# Mutating a nanobody against an archaeal DUF5611 protein

Our target was a DUF5611 domain-containing protein from Archaea.

Target sequence: MQQYDIKRGLQENLEKEKLKATAQNVFGKADEKDGKLVISFGALKELKVWSEGKKLCVDTTMDTSVGNDIAAQTIKAYNTFLERVTGLTSKERGKKAQKAAKEGKL

Starting nanobody, numbered sequentially along the chain: QVQLVESGGALVQPGGSLRLSCAASGFPIGNALWRWYRQAPGKEREWVAGMTAEGGYISYEDSVKGRFTISRDDARNTVYLQMNSLKPEDTAVYYCNVVYYRSYWGQGTQVTVSS

This is the structural model for those sequences.
């Protein structure tokens, strides 16, 4: 499971109807189960999406052995979805994670 | 520009352990699909392990499950393959692969399990 912060002013993106609409726009369809969105797309066998305490939560399973074209399409869609919900680019999220890891290891 | 450098390949005895490293430059590893492949003499390159974008899911080829562990060090922008209980069948050149908007490959590191 991964959690992502939402950029200040964008918390409405976590509202159930809006989150589902964003998922449908990026991935083509999104089902609901047990209060979570459930998606299959490209190499993602299952992407579960929900919110907790003003954070975006995701849980993923993936066929990591797929060909490069499917893998690239999947990674692009996943990063697009995260950017639209969080307001943070994949570079910004990666930079935050690297900084946090460096601070935790000093 | 993304560059991948593998290291840690060596000659080891059966039952031994090695840790392979894949150091990346150009972007933080939390934004890509990280994979390890290997190619034994006379065989096609085969998938060994993968770790999803931002570390949410990890999977292994069946013959290495319980023996190999993929992991990441975000501070060093590096991915590892810890290989335990090595067998002669694990002898191969091991390649790091990263998929982002396109696929990138390292030059490979030789692992030889003697017997």
């Amino acid at each position: 499971m991964q959690q992502y912060d939402i950029k200040r002013g964008l918390q409405e993106n976590l509202e159930k109807e809006k989150l589902k609409a964003t998922a449908q726009n990026v991935f083509g369809k999104a089902d609901e189960k047990d209060g979570k969105l459930v998606i299959s797309f490209g190499a993602l066998k299952e992407l579960k999406v929900w919110s907790e305490g003003k954070k975006l939560c995701v849980d993923t399973t993936m066929d990591t052995s797929v060909g490069n074209d499917i893998a690239a399409q999947t990674i692009k869609a996943y990063n697009t979805f995260l950017e639209r919900v969080t307001g943070l680019t994949s570079k910004e999220r990666g930079k935050k994670a690297q900084k946090a890891a460096k601070e935790g290891k000093l | 520009q993304v560059q991948l450098v593998e290291s840690g390949g060596a000659l080891v005895q059966p039952g031994g352990s090695l840790r392979l490293s894949c150091a990346a430059s150009g972007f933080p590893i939390g934004n890509a699909l990280w994979r390890w492949y290997r190619q034994a003499p006379g065989k096609e390159r085969e998938w060994v392990a993968g770790m999803t974008a931002e570390g949410g899911y990890i999977s292994y080829e069946d013959s290495v499950k319980g023996r190999f562990t993929i992991s990441r060090d975000d501070a060093r922008n590096t991915v590892y393959l810890q290989m335990n209980s090595l067998k002669p069948e694990d002898t191969a050149v091991y390649y790091c692969n990263v998929v982002y908007y396109r696929s990138y490959w390292g030059q490979g590191t030789q692992v030889t399990v003697s017997s």

Every structure and binding outcome here came from prediction, and none was measured.

## Gly50→Pro

With Gly50→Pro in CDR2, the nanobody was predicted to bind far more loosely. The glycine had just brushed the target's Thr64, and the proline design yielded no reliable complex. A rigid ring may have been hard to accommodate there.

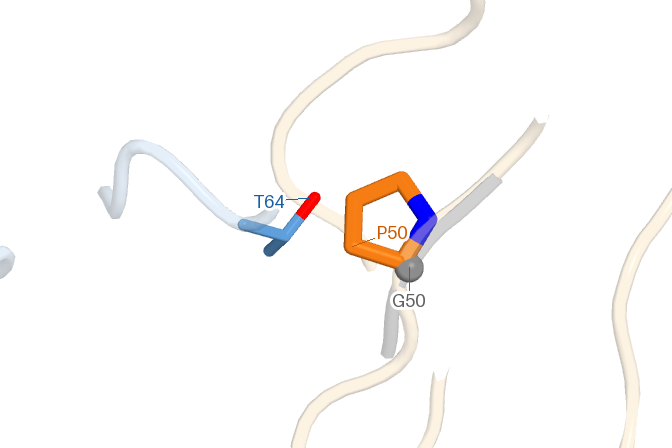
Gly50→Pro laid onto the earlier pose near target Thr64, with the old residue gray, the new orange and the target blue. The close-ups each come from a single predicted structure, whose polar contacts are dashed; the description keeps to bonds found in a majority of the models.

## Gly50→Tyr

Next came Gly50→Tyr, and predicted binding was greatly diminished. Again we had no trustworthy pose. Glycine has no side chain, so its light touch on target Thr64 may have meant that space was tight.

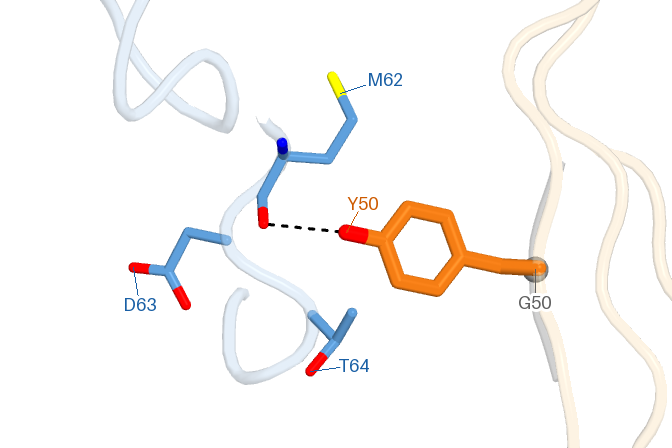
Gly50→Tyr with target Met62, Asp63 and Thr64.

## Leu33→Val

Leu33→Val, in CDR1, was a large predicted loss. The leucine had rested against the target's Thr64 and Ile75, while valine gave no dependable pose. Valine is also hydrophobic, but perhaps too short to reach both.

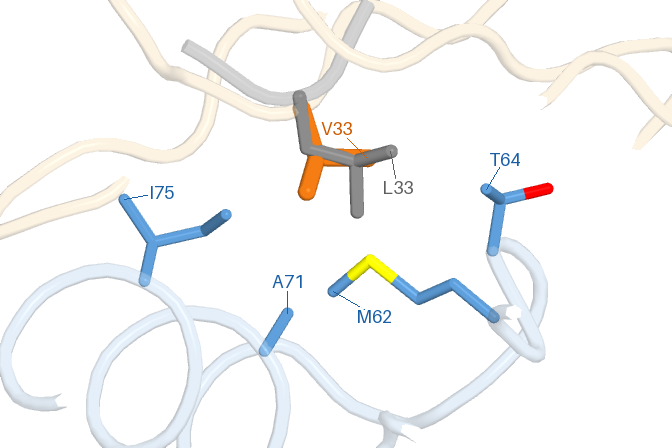
Leu33→Val with target Met62, Thr64, Ala71 and Ile75.

## Ser103→Ala

The computed call for Ser103→Ala, in CDR3, was a gain. Serine had both hydrogen-bonded to and leaned on the target's Asn68, and alanine kept only the packing. Elsewhere, the binder's Pro28 met target Lys95, and its Ala75 backbone hydrogen-bonded to target Gln98. Apparently the hydroxyl was dispensable, and the binder settled slightly differently without it. This became our template, the design that subsequent mutations were built on and compared with.

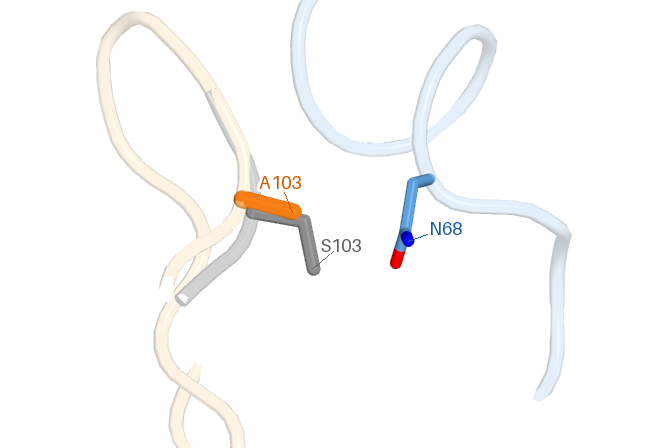
Ser103→Ala beside target Asn68.

## Arg35→Asp

Grafting Arg35→Asp onto the template's CDR1 greatly loosened its predicted grip. Arginine had hydrogen-bonded to the target's Asn68 and to the backbone of Thr64 and Val66. Aspartate, short and negative, cannot donate such bonds, which may explain why no convincing complex emerged.

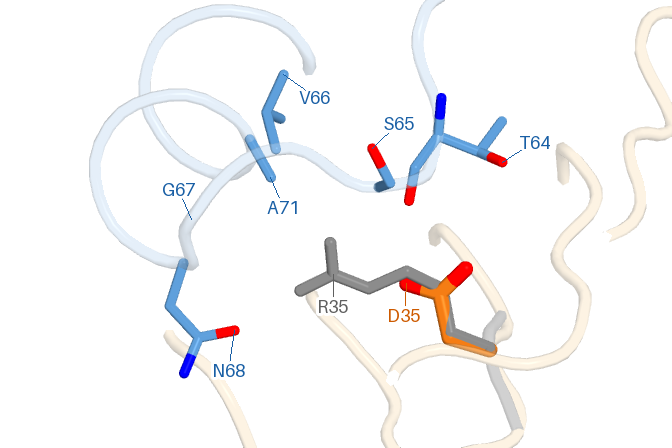
Arg35→Asp laid onto the earlier pose, beside target Thr64 through Asn68 and Ala71.

## Arg35→Lys

In the Arg35→Lys mutant, predicted binding fell sharply. Lysine kept the hydrogen bonds to target Val66 and Asn68 but missed the Thr64 backbone. The binder's Asn31 also lost its packing on target Tyr78 and its backbone bond to Ser90, despite some new packing elsewhere. So charge alone seemed insufficient: arginine's broad guanidinium group probably bridged the site in a way lysine could not.

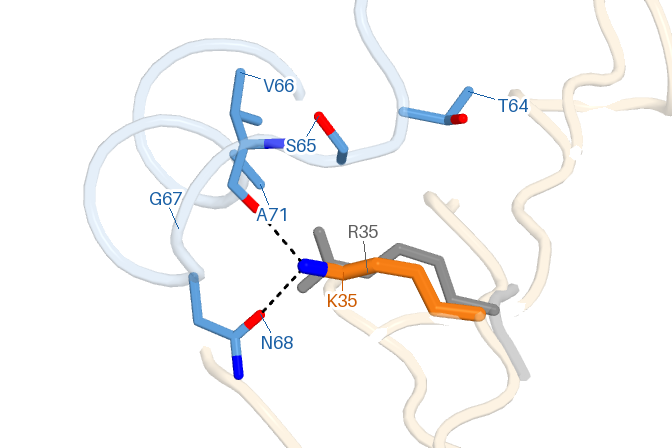
Arg35→Lys with target Thr64, Val66, Asn68 and their neighbors.

## Val99→Phe

With Val99→Phe in CDR3, the modelled binding was much weaker. Valine had sat against Ala71 and Ala72 on a target helix, and phenylalanine left us without a credible pose. The ring was probably too large for such a close fit.

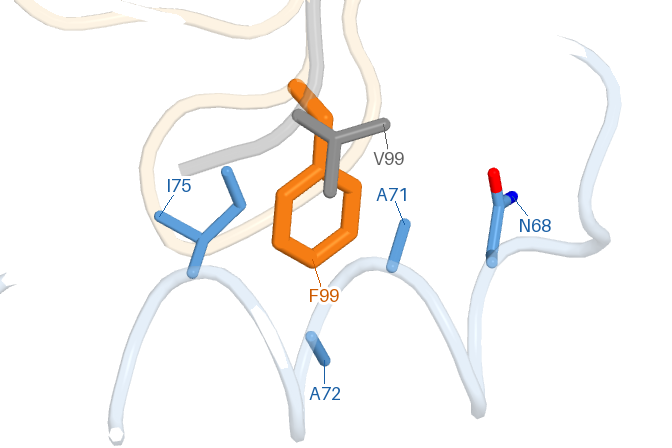
Val99→Phe with target Asn68, Ala71, Ala72 and Ile75.

## Leu33→Pro

We returned to CDR1 with Leu33→Pro, which greatly reduced predicted binding. No reliable pose remained. Like valine, proline lacks the reach that had plausibly let leucine cover target Thr64 and Ile75, and it also constrains the backbone.

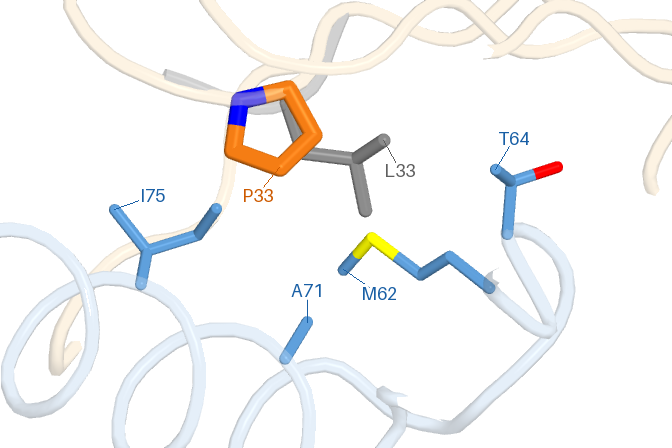
Leu33→Pro laid onto the earlier pose, near target Met62, Thr64, Ala71 and Ile75.

## Gly55→Thr

Gly55→Thr, in CDR2, was a gain for predicted binding. Glycine had only skimmed the target's Gln2, whereas threonine also lightly touched Tyr4, Val58, Thr60 and Tyr78. The binder's Glu54 lost its backbone bond to Gln2, but its Tyr101 gained packing on target Ile75, Lys76 and Asn79. A small side chain may have filled spare room and helped seat the binder. This became the new template, with Ala103 retained.

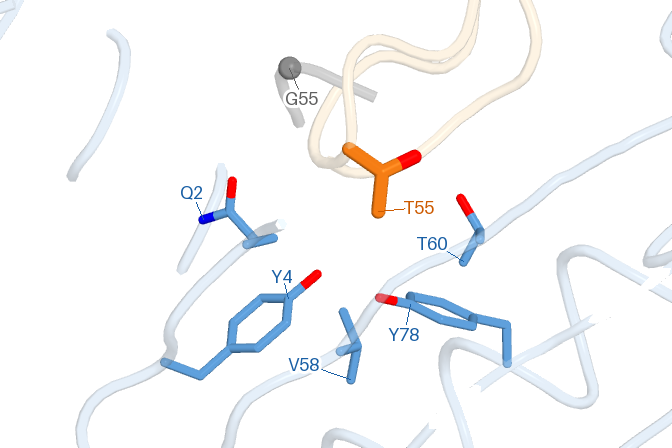
Gly55→Thr among target Gln2, Tyr4, Val58, Thr60 and Tyr78.

## Glu54→Thr

For Glu54→Thr, next door in CDR2, the prediction was a large loss. Glutamate had packed against and hydrogen-bonded to the target's Tyr4, and formed a salt bridge with Arg93. Threonine merely grazed Gln2, Tyr4 and Tyr78. It presumably lacked both the length and the charge for this site.

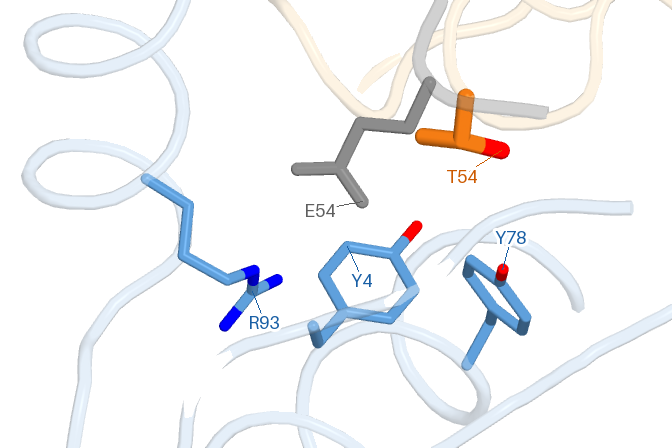
Glu54→Thr with target Tyr4, Tyr78 and Arg93.

## Glu54→Ile

Putting Glu54→Ile into the template weakened its predicted hold severely. Isoleucine packed against target Ile75 and Tyr78 and made a backbone hydrogen bond to Tyr4. But the Arg93 salt bridge was gone, as were the binder's Asn31 hydrogen bonds to target Asn79 and Ser90. Hydrophobic contact, it seemed, could not replace the charge pair.

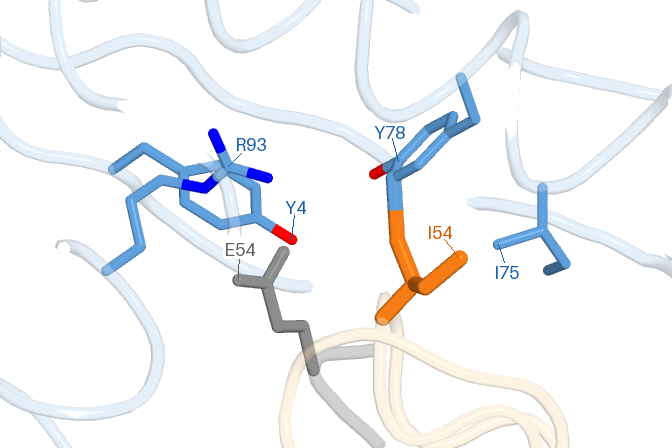
Glu54→Ile with target Tyr4, Ile75, Tyr78 and Arg93.

## Ile29→Tyr

In the CDR1 mutant Ile29→Tyr, predicted binding was essentially preserved. Both residues just brushed the target's Ser90 and Lys91, and tyrosine also grazed Gly94. This position probably lay at the rim, where bulk mattered little. The template kept its isoleucine.

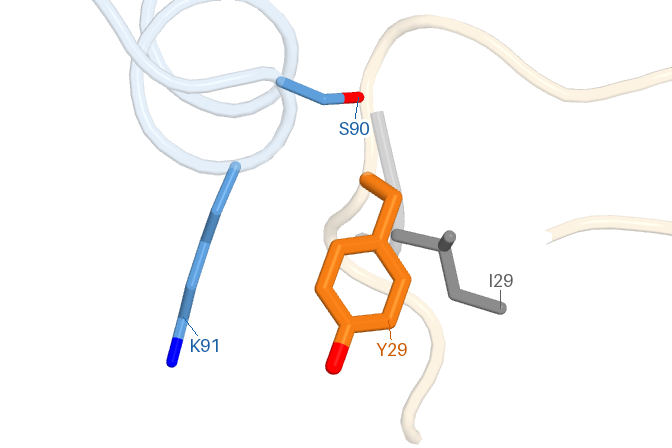
Ile29→Tyr near target Ser90 and Lys91.

## Ala103→Lys

With Ala103→Lys in CDR3, the nanobody was expected to bind far more weakly. Alanine had fitted against target Asn68, while lysine produced no dependable complex. Since serine and alanine had both been accommodated, length or charge was the likely obstacle.

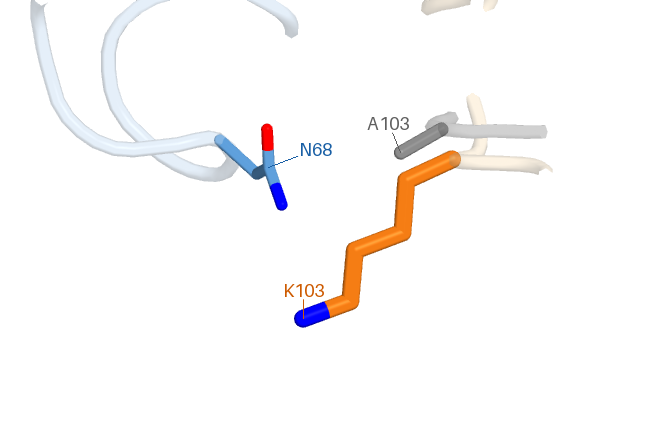
Ala103→Lys beside target Asn68.

## Asn97→Arg

Then came Asn97→Arg, also in CDR3, and computed binding dropped steeply. Asparagine had made only glancing contact with target Asn68, and arginine gave no trustworthy pose. That faint contact explained little, though a long cation might have crowded the binder's Arg35, which engaged the same residue.

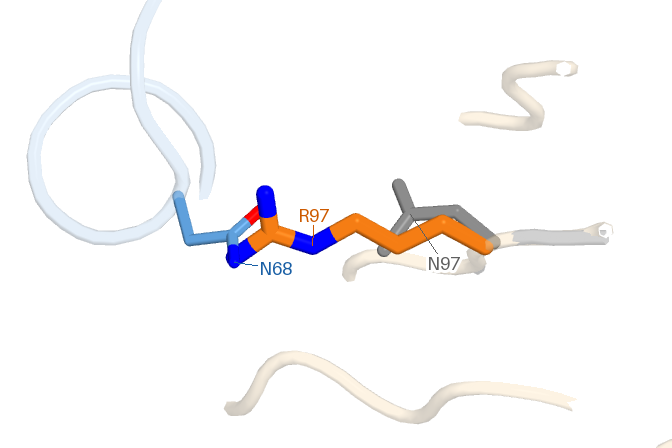
Asn97→Arg laid onto the earlier pose near target Asn68.

## Gly50→His

Gly50→His, in CDR2, was a heavy loss for predicted binding. Like proline and tyrosine, histidine left no convincing complex. This again suggested little room beside target Thr64, although we had seen only ring-bearing replacements.

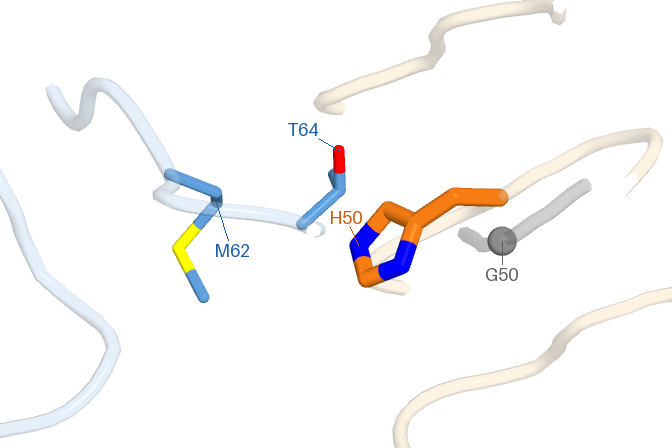
Gly50→His with target Met62 and Thr64.

## Ser59→Lys

The predicted verdict on Ser59→Lys, in CDR2, was a loss. Serine's hydrogen bond to target Thr64 gave way to a faint touch. Meanwhile the target's Lys105 gained a salt bridge with the binder's Asp73 and packing with its Ala75, but came close to its like-charged Arg76. The missing hydrogen bond was the simplest explanation, perhaps helped by that repulsion.

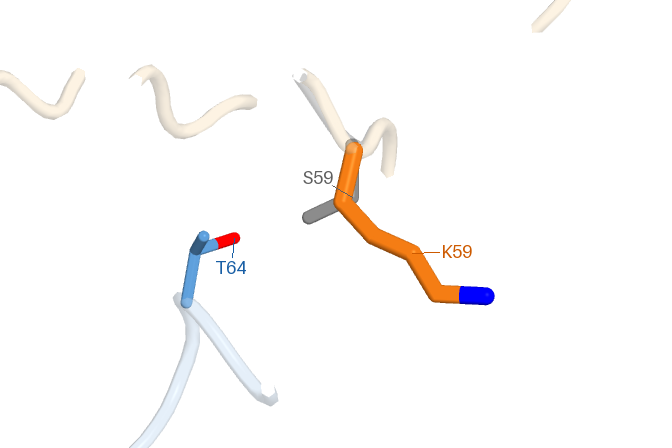
Ser59→Lys beside target Thr64.

## Thr55→Pro

Introducing Thr55→Pro into CDR2 loosened the template's predicted grip. Where threonine had touched lightly, proline packed against target Leu44, Thr60, Met62 and Tyr78. Neighboring binder backbone gained hydrogen bonds to target Gln2, but Glu54 lost its bond to target Tyr4, and Asn31 lost contacts with target Tyr78 and Asn79. Proline may have reshaped the loop at its neighbors' expense.

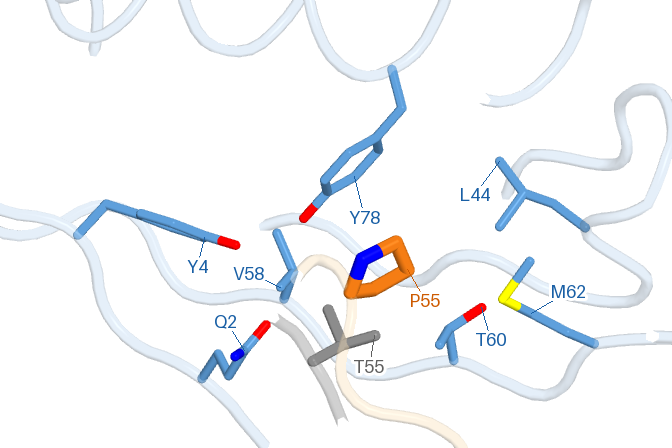
Thr55→Pro with target Leu44, Thr60, Met62, Tyr78 and nearby residues.

## Tyr101→Phe

In the CDR3 mutant Tyr101→Phe, predicted binding was greatly diminished. Tyrosine had lain against the target's Ile75, Lys76 and Asn79. The binder now adopted a different pose, with phenylalanine against target Leu44, Thr60, Met62, Thr74, Ile75 and Tyr78. Losing the hydroxyl may have drawn the ring toward a more hydrophobic patch, but the tyrosine had shown no hydrogen bond, so the cause remained uncertain.

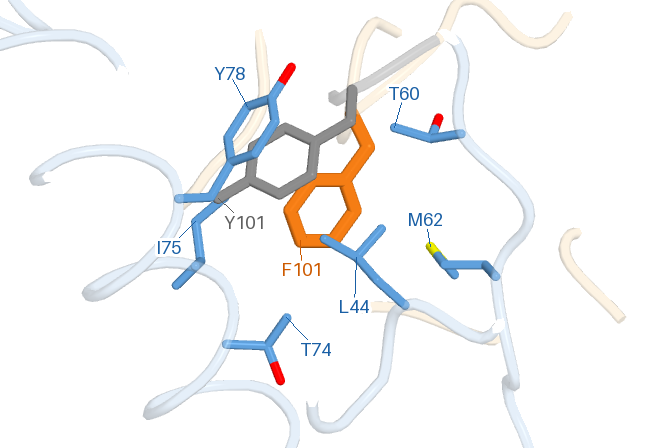
Tyr101→Phe with the old binder laid onto the new pose, among target Leu44, Thr60, Met62, Thr74, Ile75 and Tyr78.

## What this target asked of a binder

The best design carried Ser103→Ala and Gly55→Thr. It was predicted to bind far better than the starting nanobody, with a confidently modelled interface.

Final sequence: QVQLVESGGALVQPGGSLRLSCAASGFPIGNALWRWYRQAPGKEREWVAGMTAETGYISYEDSVKGRFTISRDDARNTVYLQMNSLKPEDTAVYYCNVVYYRAYWGQGTQVTVSS

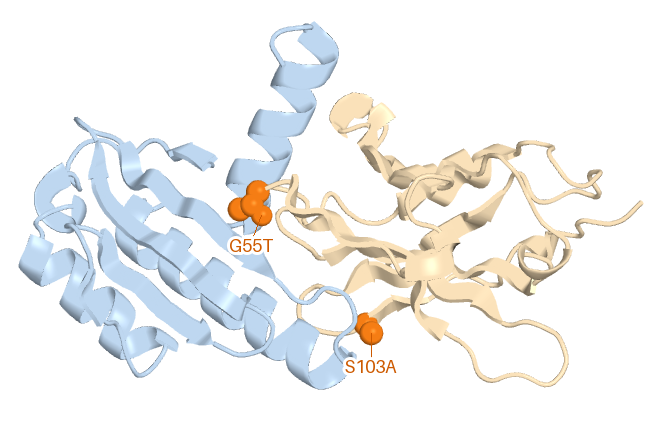
The final complex, with the target pale blue, the binder pale orange and the side chains of Thr55 and Ala103 as orange spheres.

So what did the predictions favor? Around the target's Thr64 loop, they favored Arg35 for hydrogen bonds to the backbone, a small hydroxyl at binder position 59, and glycine at 50. At the target's Tyr4 and Arg93, they favored the reach and negative charge of Glu54, with a modest threonine beside it at 55.

Along the target helix from Asn68 to Asn79, the preference was for closely matched shapes: Ala103 against Asn68, Val99 against Ala71 and Ala72, Leu33 against Ile75, and Tyr101, hydroxyl included, against Ile75, Lys76 and Asn79. The binder's Asn31, Trp47, Tyr57, Ala75 and Tyr100 also carried contacts but were never varied, while position 29 tolerated a larger residue.

The predictions argued against rings at binder positions 50 and 99, long positive side chains at 59, 97 and 103, shorter residues at 33, and proline at 55. Even conservative swaps at Arg35 and Tyr101 were costly, and extra hydrophobic packing did not pay when it came at the expense of the existing polar contacts.